Substitutions in a minibinder against dihydrofolate reductase

The target was dihydrofolate reductase from Klebsiella aerogenes, the enzyme that reduces dihydrofolate to tetrahydrofolate.

Target sequence: MISLIAALAVDRVIGMENAMPWDLPADLAWFKRNTLNKPVVMGRLTWESIGRPLPGRKNIVISSKPGSDDRVQWVKSVDEAIAACGDAEEIMVIGGGRVYEQFLPKAHKLYLTHIDAEVEGDTHFPDYDPDEWESVFSEFHDADAQNSHSYCFEILERR

Starting minibinder, 71 residues: DEEEEEILSLLTPEEKKLFYSFSPGQQKNFLKTAVKQMKKMKKGGNKDKEELRKFLKKLLKYFYDMIKYML

Predicted starting complex, target first:
């Protein structure tokens, strides 16, 4: 099963390929909780943004250029990324925007964090058809001393 | 490089220590993002170093939190 996990600002703006100046440790904990012990698939720019392998998860990086780090598995296509995951029950696609676009047609589950932040960005999460997806989990949180914005965790499953 | 030195000059000694604890790729991403923001502010006529410094503090925390909460 292929799943996408993303944090979205207003208008589905994503910034995984560039650092976003918000302070949401709760979202990072949500990310870890939902990716731990699963293979994670990312593009090269998202790999560079993270800067090191995510422990406890098989790291797969899609790039047309030669790999630059032996600690992760480098592949050149969506199909190679899927093959590299073997018989894993759930494959977690963690970004960025082009990788989300390539995987969305194959995905059955979305883990979304909706952040009440207005940021300028030219990279958006794909515009998914709401009639094709059912919200099966939703959990709203106000901003607090540790989290600079309000946010909502949502899980959607393809109908 | 001169722009990167300007960015680093705005960090306190403690903040520099944190910056140098990041991986080389994270250091590069930090500086690239910071220089881009500095140029955007100067192009828009905003030369307030305090606003840039606030941005840099948020950026440091972003990478620190990635280490603390994603690992």
């Amino acid at each position: 099963m292929i799943s996408l996990i993303a944090a979205l600002a207003v208008d589905r703006v994503i910034g995984m390929e560039n650092a976003m100046p918000w302070d949401l440790p709760a979202d990072l904990a949500w990310f870890k909780r939902n990716t731990l012990n699963k293979p994670v698939v990312m593009g090269r720019l998202t790999w560079e943004s993270i800067g090191r392998p995510l422990p406890g998860r098989k790291n797969i990086v899609i790039s047309s250029k030669p790999g630059s780090d032996d600690r992760v598995q480098w592949v050149k296509s969506v199909d190679e990324a899927i093959a590299a995951c073997g018989d894993a029950e759930e494959i977690m696609v963690i970004g960025g925007g082009r990788v989300y676009e390539q995987f969305l047609p194959k995905a059955h589950k979305l883990y979304l964090t909706h952040i009440d932040a207005e940021v300028e960005g030219d990279t958006h999460f794909p515009d998914y058809d709401p009639d094709e997806w059912e919200s099966v989990f939703s959990e709203f949180h106000d901003a607090d001393a540790q989290n600079s914005h309000s946010y909502c965790f949502e899980i959607l499953e393809r109908r | 490089d001169e722009e990167e030195e300007e960015i680093l000059s705005l960090l306190t000694p403690e903040e520099k220590k944190l910056f140098y604890s990041f991986s080389p790729g994270q250091q590069k991403n930090f500086l690239k993002t910071a220089v881009k923001q500095m140029k955007k502010m100067k192009k828009g006529g905003n030369k307030d170093k305090e606003e840039l410094r606030k941005f840099l503090k948020k950026l440091l925390k972003y990478f620190y939190d990635m280490i603390k909460y994603m690992l």

The site on the target included a loop from Glu17 to Asp23, a helix bearing Leu28 and Phe31, and a stretch from Glu48 to Arg57. All structures and binding changes described here were computed, not measured. Each design was made from the best one so far, called the incumbent. Residues belong to the binder unless identified as the target's.

1. The first design had glutamate in place of both Pro13 and Ser23, methionine in place of Lys32 and asparagine in place of Gln37. The original residues had no assignable contacts, because the starting binder could not be placed reliably. Given these substitutions, the variant was expected to far surpass the start in binding the target, and it became the incumbent. Glu23, in a loop, formed salt bridges with target Arg52 and Arg71. The other new residues made no lasting contact, so this charge pairing was the likeliest cause, though it was not isolated.

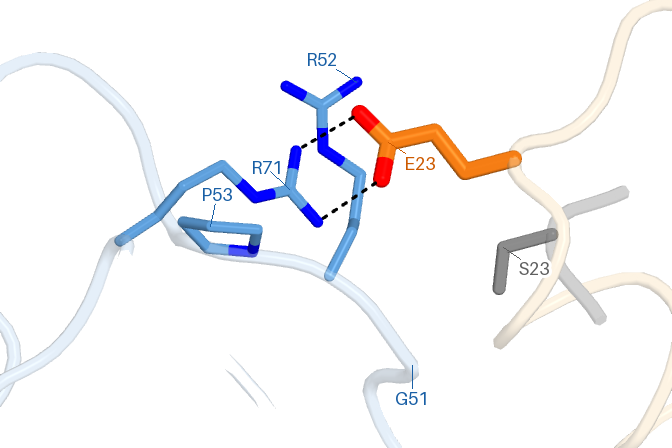
Glutamate (orange) in place of Ser23 (gray), with target Gly51, Arg52, Pro53 and Arg71 (blue). The close-ups each come from a single predicted structure, whose polar contacts are dashed; the text counts only contacts that most of the models share.

2. Asparagine was put in place of Gly44, which had no stable contact, and arginine in place of Lys58, which grazed target Met20 from helix 4. For this pair, predicted binding was about steady, and the incumbent stayed. Arg58 likewise only grazed target Met20. New polar contacts with target Glu17 and Asn18 may have been offset by Leu59 and Tyr62 losing their packing against that methionine.

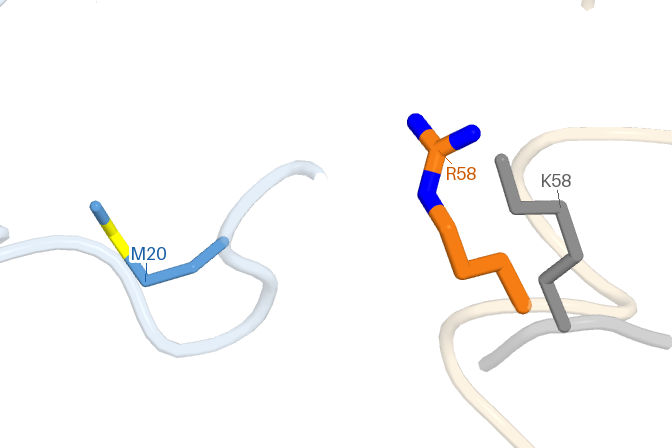
Arginine in place of Lys58, with target Met20.

3. This design had asparagine in place of Thr33, a helix 3 residue without a regular partner, and valine in place of Tyr62, which lay against target Met20. On this prediction, the pair would make binding slightly stronger, and both were carried forward. Val62 rested on target Asp23, while Asn33 remained unengaged. Lys58 settled onto target Met20 and Lys36 hydrogen-bonded to the backbone of target Glu17, although Met66 left target Ile50. The smaller valine may have let helix 4 sit more favorably.

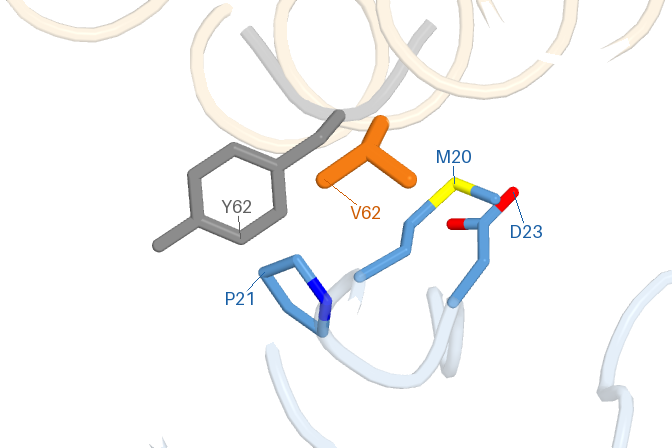
Valine in place of Tyr62, with target Met20, Pro21 and Asp23.

4. Alanine went in place of Asn29, which hydrogen-bonded to the backbone of target Glu48 and Ser49, and leucine in place of Asp65, which sat near the like-charged target Asp23. Incorporating both was predicted to leave affinity essentially unaltered, and neither was kept. Ala29 touched target Ser49, Leu65 touched target Asp23, and Gln26 gained a backbone hydrogen bond with target Gly51. Any relief of repulsion was perhaps balanced by Phe55 and Lys58 losing their hold on target Met20.

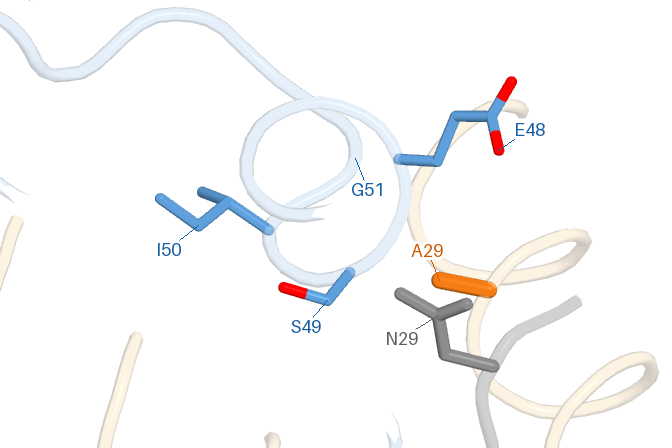
Alanine in place of Asn29, with target Glu48, Ser49, Ile50 and Gly51.

5. The next design had tryptophan in place of Glu23, glutamine in place of Gly25, tyrosine in place of Met70 and glutamate in place of Leu71. Glu23 had held the target's arginine pair, and Gly25 had brushed target Gly51. Met70 and Leu71 had covered a hydrophobic patch including target Leu28, Phe31 and Leu54. Given these changes, the variant was expected to fall far short of the incumbent in binding. It docked differently, with Tyr70 against target Arg12, Tyr128 and Pro130, probably because both the charged and the hydrophobic anchors had been disrupted.

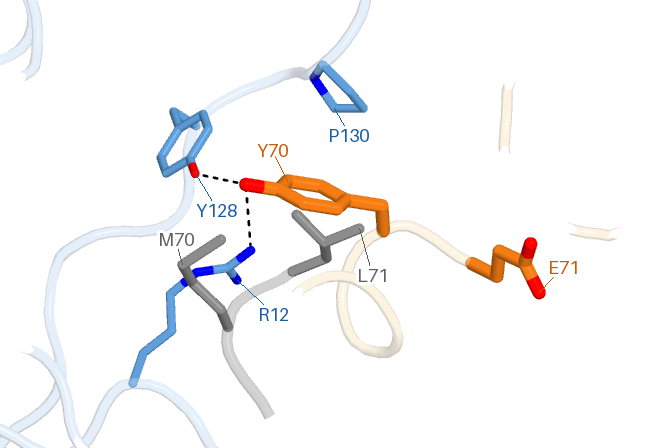
Tyrosine in place of Met70 and glutamate in place of Leu71, with the old binder laid onto the new pose beside target Arg12, Tyr128 and Pro130.

6. Proline was put in place of Glu13, alanine in place of Glu23, tyrosine in place of Val62 and phenylalanine in place of Leu71. Glu13 had been unengaged, whereas the others had met the target's arginine pair, Asp23 and hydrophobic patch, respectively. For this combination, computed binding was far lower. No reliable placement emerged, so the cause was uncertain, although removing the charge at position 23 plausibly contributed.

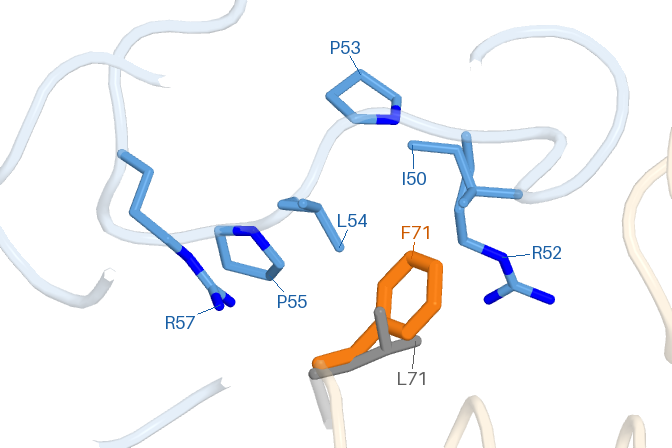
Phenylalanine in place of Leu71, with target Ile50, Arg52, Leu54 and Pro55.

7. Arginine went in place of Lys58, which lay on target Met20, and phenylalanine in place of the terminal Leu71, which nestled against target Arg52, Leu54 and Pro55. On this prediction, the pair would make binding slightly weaker. Both new residues kept the old contacts, including a backbone hydrogen bond from position 71 to target Arg57, and the ring also reached target Ile50 and Pro53. The contacts did not explain the small decline.

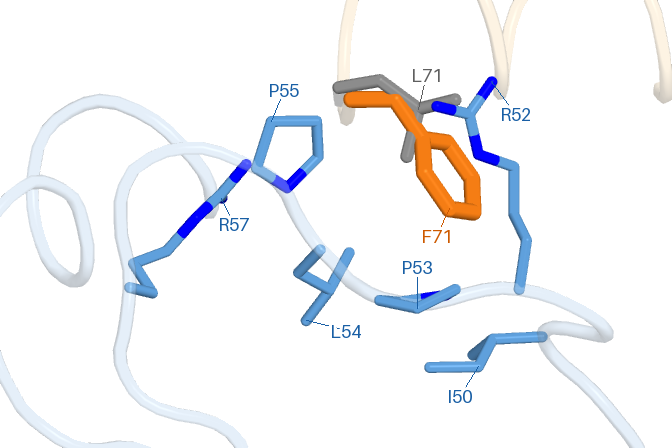
Phenylalanine in place of Leu71, with target Ile50, Arg52 to Pro55, and Arg57.

8. This design had phenylalanine in place of Asn29, the partner of target Glu48 and Ser49, and serine in place of Leu71 on the hydrophobic patch. Incorporating them was predicted to reduce affinity greatly. Phe29 traded hydrogen bonds for packing. Ser71 hydrogen-bonded to target Lys32 and Arg52 but gave up the leucine's packing, and Glu23 lost its salt bridge to target Arg52. A small polar side chain probably suited the patch poorly, though Phe29 may have shared the blame.

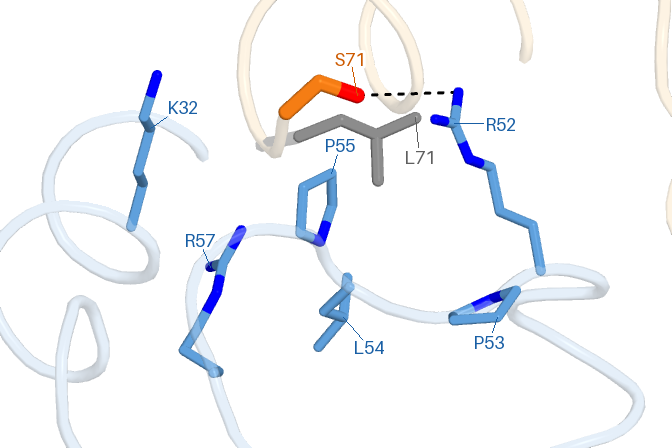
Serine in place of Leu71, with target Lys32, Arg52, Leu54 and Arg57.

9. Tyrosine was put in place of both Glu23 and Leu71, which flanked target Arg52. With them came asparagine in place of Lys36, which bonded to the backbone of target Glu17, and isoleucine in place of Tyr69, which covered target Pro25 and Leu28. Given these substitutions, the variant was expected to bind far less well than the incumbent. It could not be docked with confidence, and no single change could be held responsible.

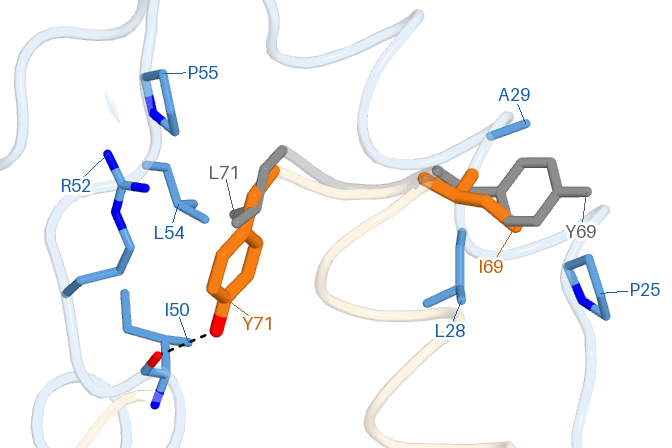
Tyrosine in place of Leu71 and isoleucine in place of Tyr69, with target Pro25, Leu28, Arg52 and Leu54.

10. Aspartate went in place of Gln26, which lay along target Gly51 and Arg52 from helix 3, and arginine in place of Lys58, on target Met20. For this pair, modelled binding was much lower. Arg58 added a hydrogen bond to that methionine's backbone. Asp26 formed a salt bridge with target Arg52, but Glu23 lost its bridges to both target arginines. The new carboxylate may have displaced a more valuable interaction.

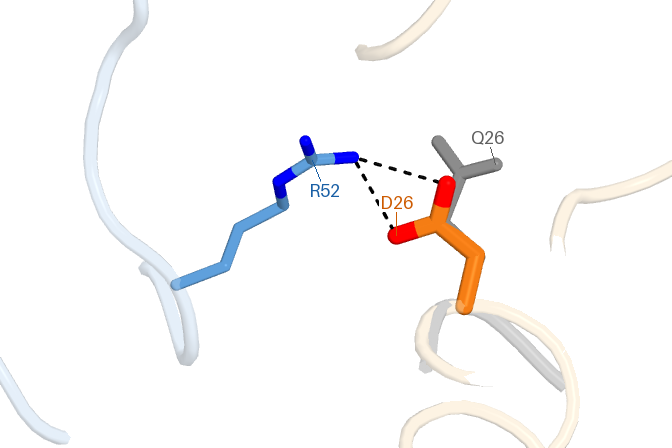
Aspartate in place of Gln26, with the old binder laid onto the new pose beside target Arg52.

11. The next design had asparagine in place of Gln26, the neighbor of target Gly51 and Arg52, and arginine in place of Lys42, which had no consistent contact. On this prediction, the two would make binding far weaker. Asn26 hydrogen-bonded to the backbone of target Ile50, and Arg42 stayed unengaged. Like aspartate, asparagine was perhaps too short to reproduce the glutamine's packing, although the contacts hardly accounted for so large a loss.

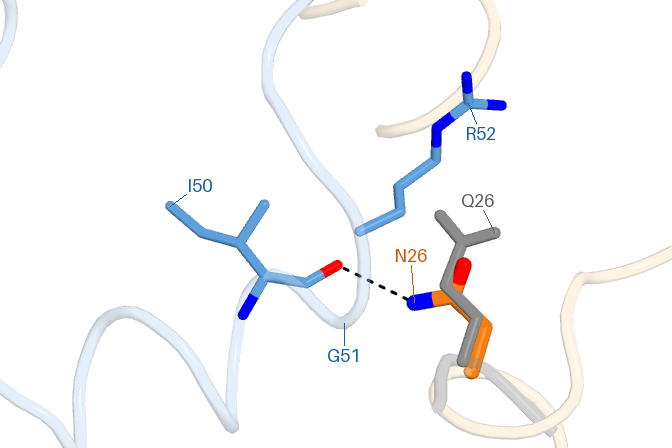
Asparagine in place of Gln26, with target Ile50, Gly51 and Arg52.

12. Tyrosine was put in place of Val62 and asparagine in place of Asp65, both beside target Asp23. Incorporating them was predicted to reduce affinity. Asn65 turned a like-charge approach into a hydrogen bond, but Tyr62 lay against target Asn18, and Asn29, Lys36 and Phe55 lost contacts with target Ser49, Glu17 and Met20, respectively. The bulky ring may have unsettled the interface, in keeping with design 3.

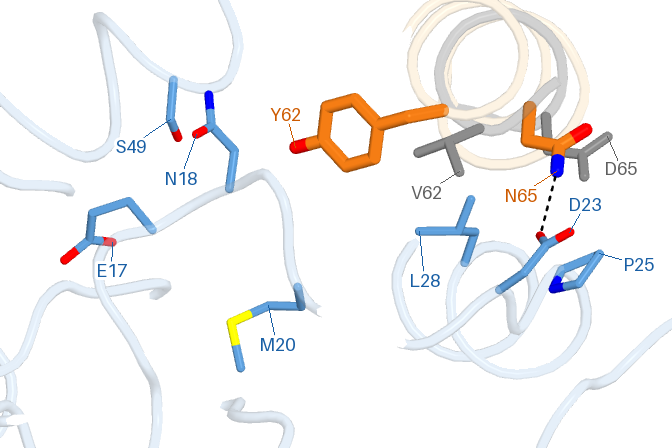
Tyrosine in place of Val62 and asparagine in place of Asp65, with target Asn18, Met20 and Asp23.

13. This design had aspartate in place of Glu23, at the target's arginine pair, and tyrosine in place of Leu71, at its hydrophobic patch. Given both, the variant was expected to fall short of the incumbent in binding. Asp23 kept the salt bridges and Tyr71 added a hydrogen bond to the backbone of target Ile50, yet Phe55 and Lys58 no longer packed against target Met20. The shorter acid or the larger ring may have tilted the binder away from that loop.

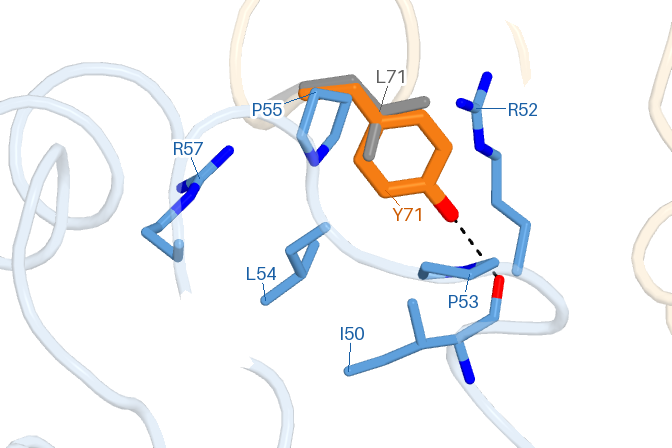
Tyrosine in place of Leu71, with target Ile50, Arg52, Leu54 and Arg57.

14. Aspartate went in place of Gln26, tyrosine in place of Phe55, arginine in place of Val62 and phenylalanine in place of Leu71. The old partners included target Gly51, Met20, Asp23 and Leu54, respectively. For this set, predicted binding was lower. The binder shifted, leaving Tyr55 disengaged and Arg62 only skimming target Asn18 and Ser49, while Phe71 stayed on the patch. Asp26 again paired with target Arg52 as Glu23 lost its bridges, supporting the idea that the two acids competed.

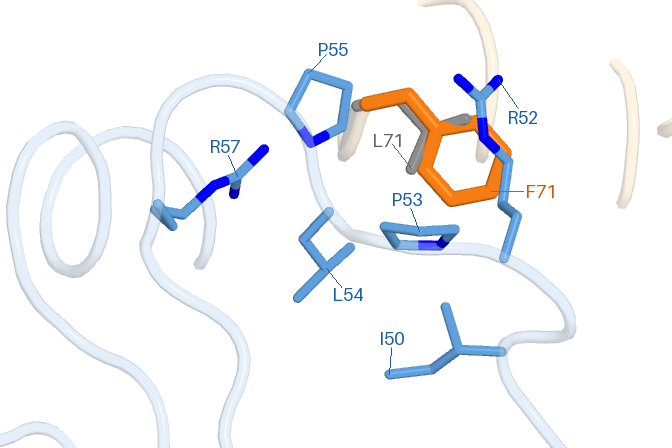
Phenylalanine in place of Leu71, with target Ile50, Arg52, Leu54, Pro55 and Arg57.

15. Tryptophan was put in place of both Glu23, at the target's arginine pair, and Met70, against target Leu28, Phe31 and Leu54. Leucine in place of Lys58 and phenylalanine in place of Leu59 altered residues lying on target Met20. On this prediction, the changes would make binding much weaker. No dependable complex was obtained. Lost charge pairing and crowding by the large rings were possible causes, but could not be separated.

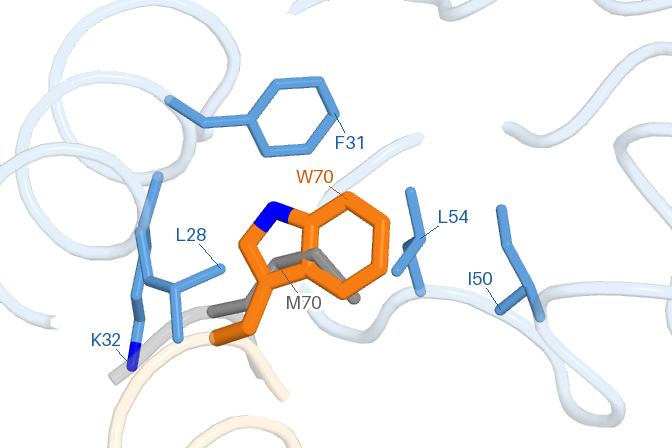
Tryptophan in place of Met70, with target Leu28, Phe31, Lys32, Ile50 and Leu54.

16. The next design had alanine in place of Asn29, which bonded to the backbone of target Glu48 and Ser49, and arginine in place of Lys58, which rested on target Met20. Incorporating both was predicted to boost affinity, and this design became the incumbent. Ala29 sat against target Ser49, while Arg58 kept the lysine's packing and hydrogen-bonded to the backbone of target Pro21. Gln26 gained a backbone hydrogen bond with target Gly51, Lys40 a salt bridge with target Glu120, and Leu59 contact with target Pro21. Alanine may have let helix 3 approach more closely. Neither substitution had brought a gain in other combinations, so the benefit perhaps required both.

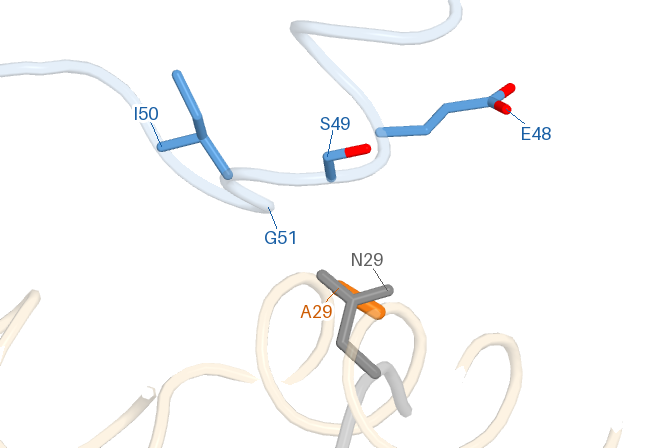
Alanine in place of Asn29, with target Glu48 to Gly51.

17. Arginine went in place of Glu23, histidine in place of Gly25, isoleucine in place of Gln26 and leucine in place of Asn33. Glu23 and Gln26 had engaged target Arg52, Gly25 had brushed target Glu48 and Gly51, and Asn33 had grazed target Asn18 and Ala19. Given these substitutions, the variant was expected to trail the incumbent in binding by a wide margin. Its position was unresolved, but a positive charge facing the target's arginines was one plausible cause.

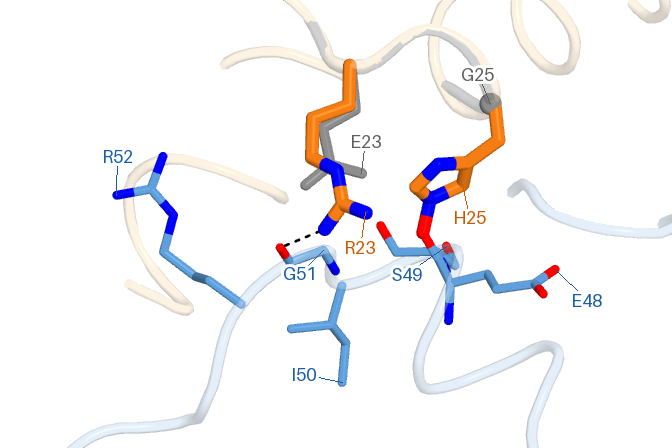
Histidine in place of Gly25 and arginine in place of Glu23, with the old binder laid onto the new pose beside target Glu48 to Arg52.

18. This design had alanine in place of Glu23, salt-bridged to target Arg52 and Arg71, and arginine in place of Lys40, salt-bridged to target Glu120. For this pair, computed binding was lower. Ala23 made no lasting contact, Arg40 only skimmed target Ala19, Met20 and Glu120, and Gln26 lost its backbone bond with target Gly51. The decline probably reflected the missing salt bridges, though it could not be apportioned between the positions.

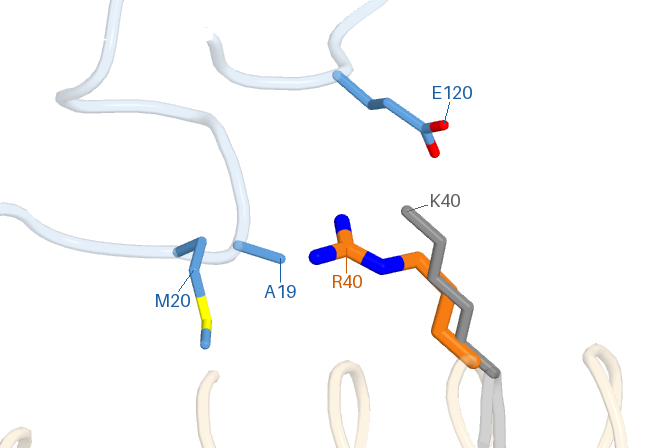
Arginine in place of Lys40, with target Ala19, Met20 and Glu120.

The best overall was design 16, which had a confidently modelled interface and was predicted to bind far better than the start. It carried Glu13, Glu23, Met32 and Asn37 from design 1, Asn33 and Val62 from design 3, and its own Ala29 and Arg58.

Final sequence: DEEEEEILSLLTEEEKKLFYSFEPGQQKAFLMNAVKNMKKMKKGGNKDKEELRKFLKRLLKVFYDMIKYML

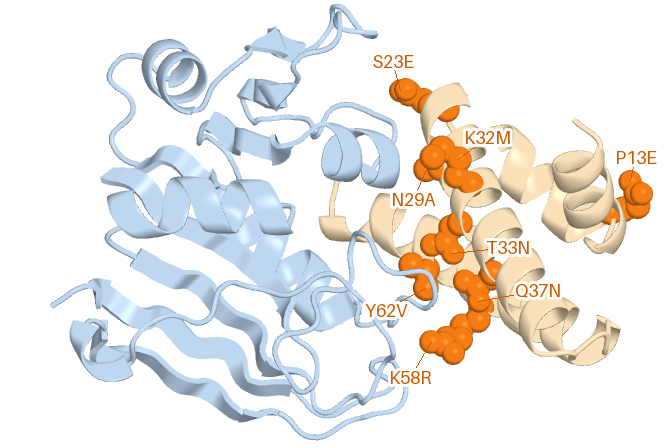
The whole final complex, with the target pale blue, the binder pale orange and the side chains that differ from the start as orange spheres.

The predictions favored glutamate at position 23, facing target Arg52 and Arg71, and glutamine at 26, along target Gly51 and Arg52. They also favored a hydrophobic C-terminal end, with Met66, Tyr69 and Met70 around target Leu28, Leu71 on target Leu54 and Pro55, and the backbone bonded to target Arg57. The target's Met20 and Pro21 were best met by hydrophobic Phe55 and Leu59, a compact Val62 and Arg58, the last in combination with a small alanine at 29 against target Ser49. Lys36 and Asn37 at target Ala19, and Lys40 and Lys61 at target Glu120 and Asp23, completed the interface.

The predictions disfavored designs that replaced Glu23, shortened Gln26 or made it acidic, enlarged Val62, put an aromatic ring at 70 or 71, or made 71 polar. These substitutions always came with others, so each preference remained an inference. Repeatedly, a new local contact came with the loss of established ones elsewhere, and the favored binder was one that held the target's arginine pair, hydrophobic patch and Met20 loop together.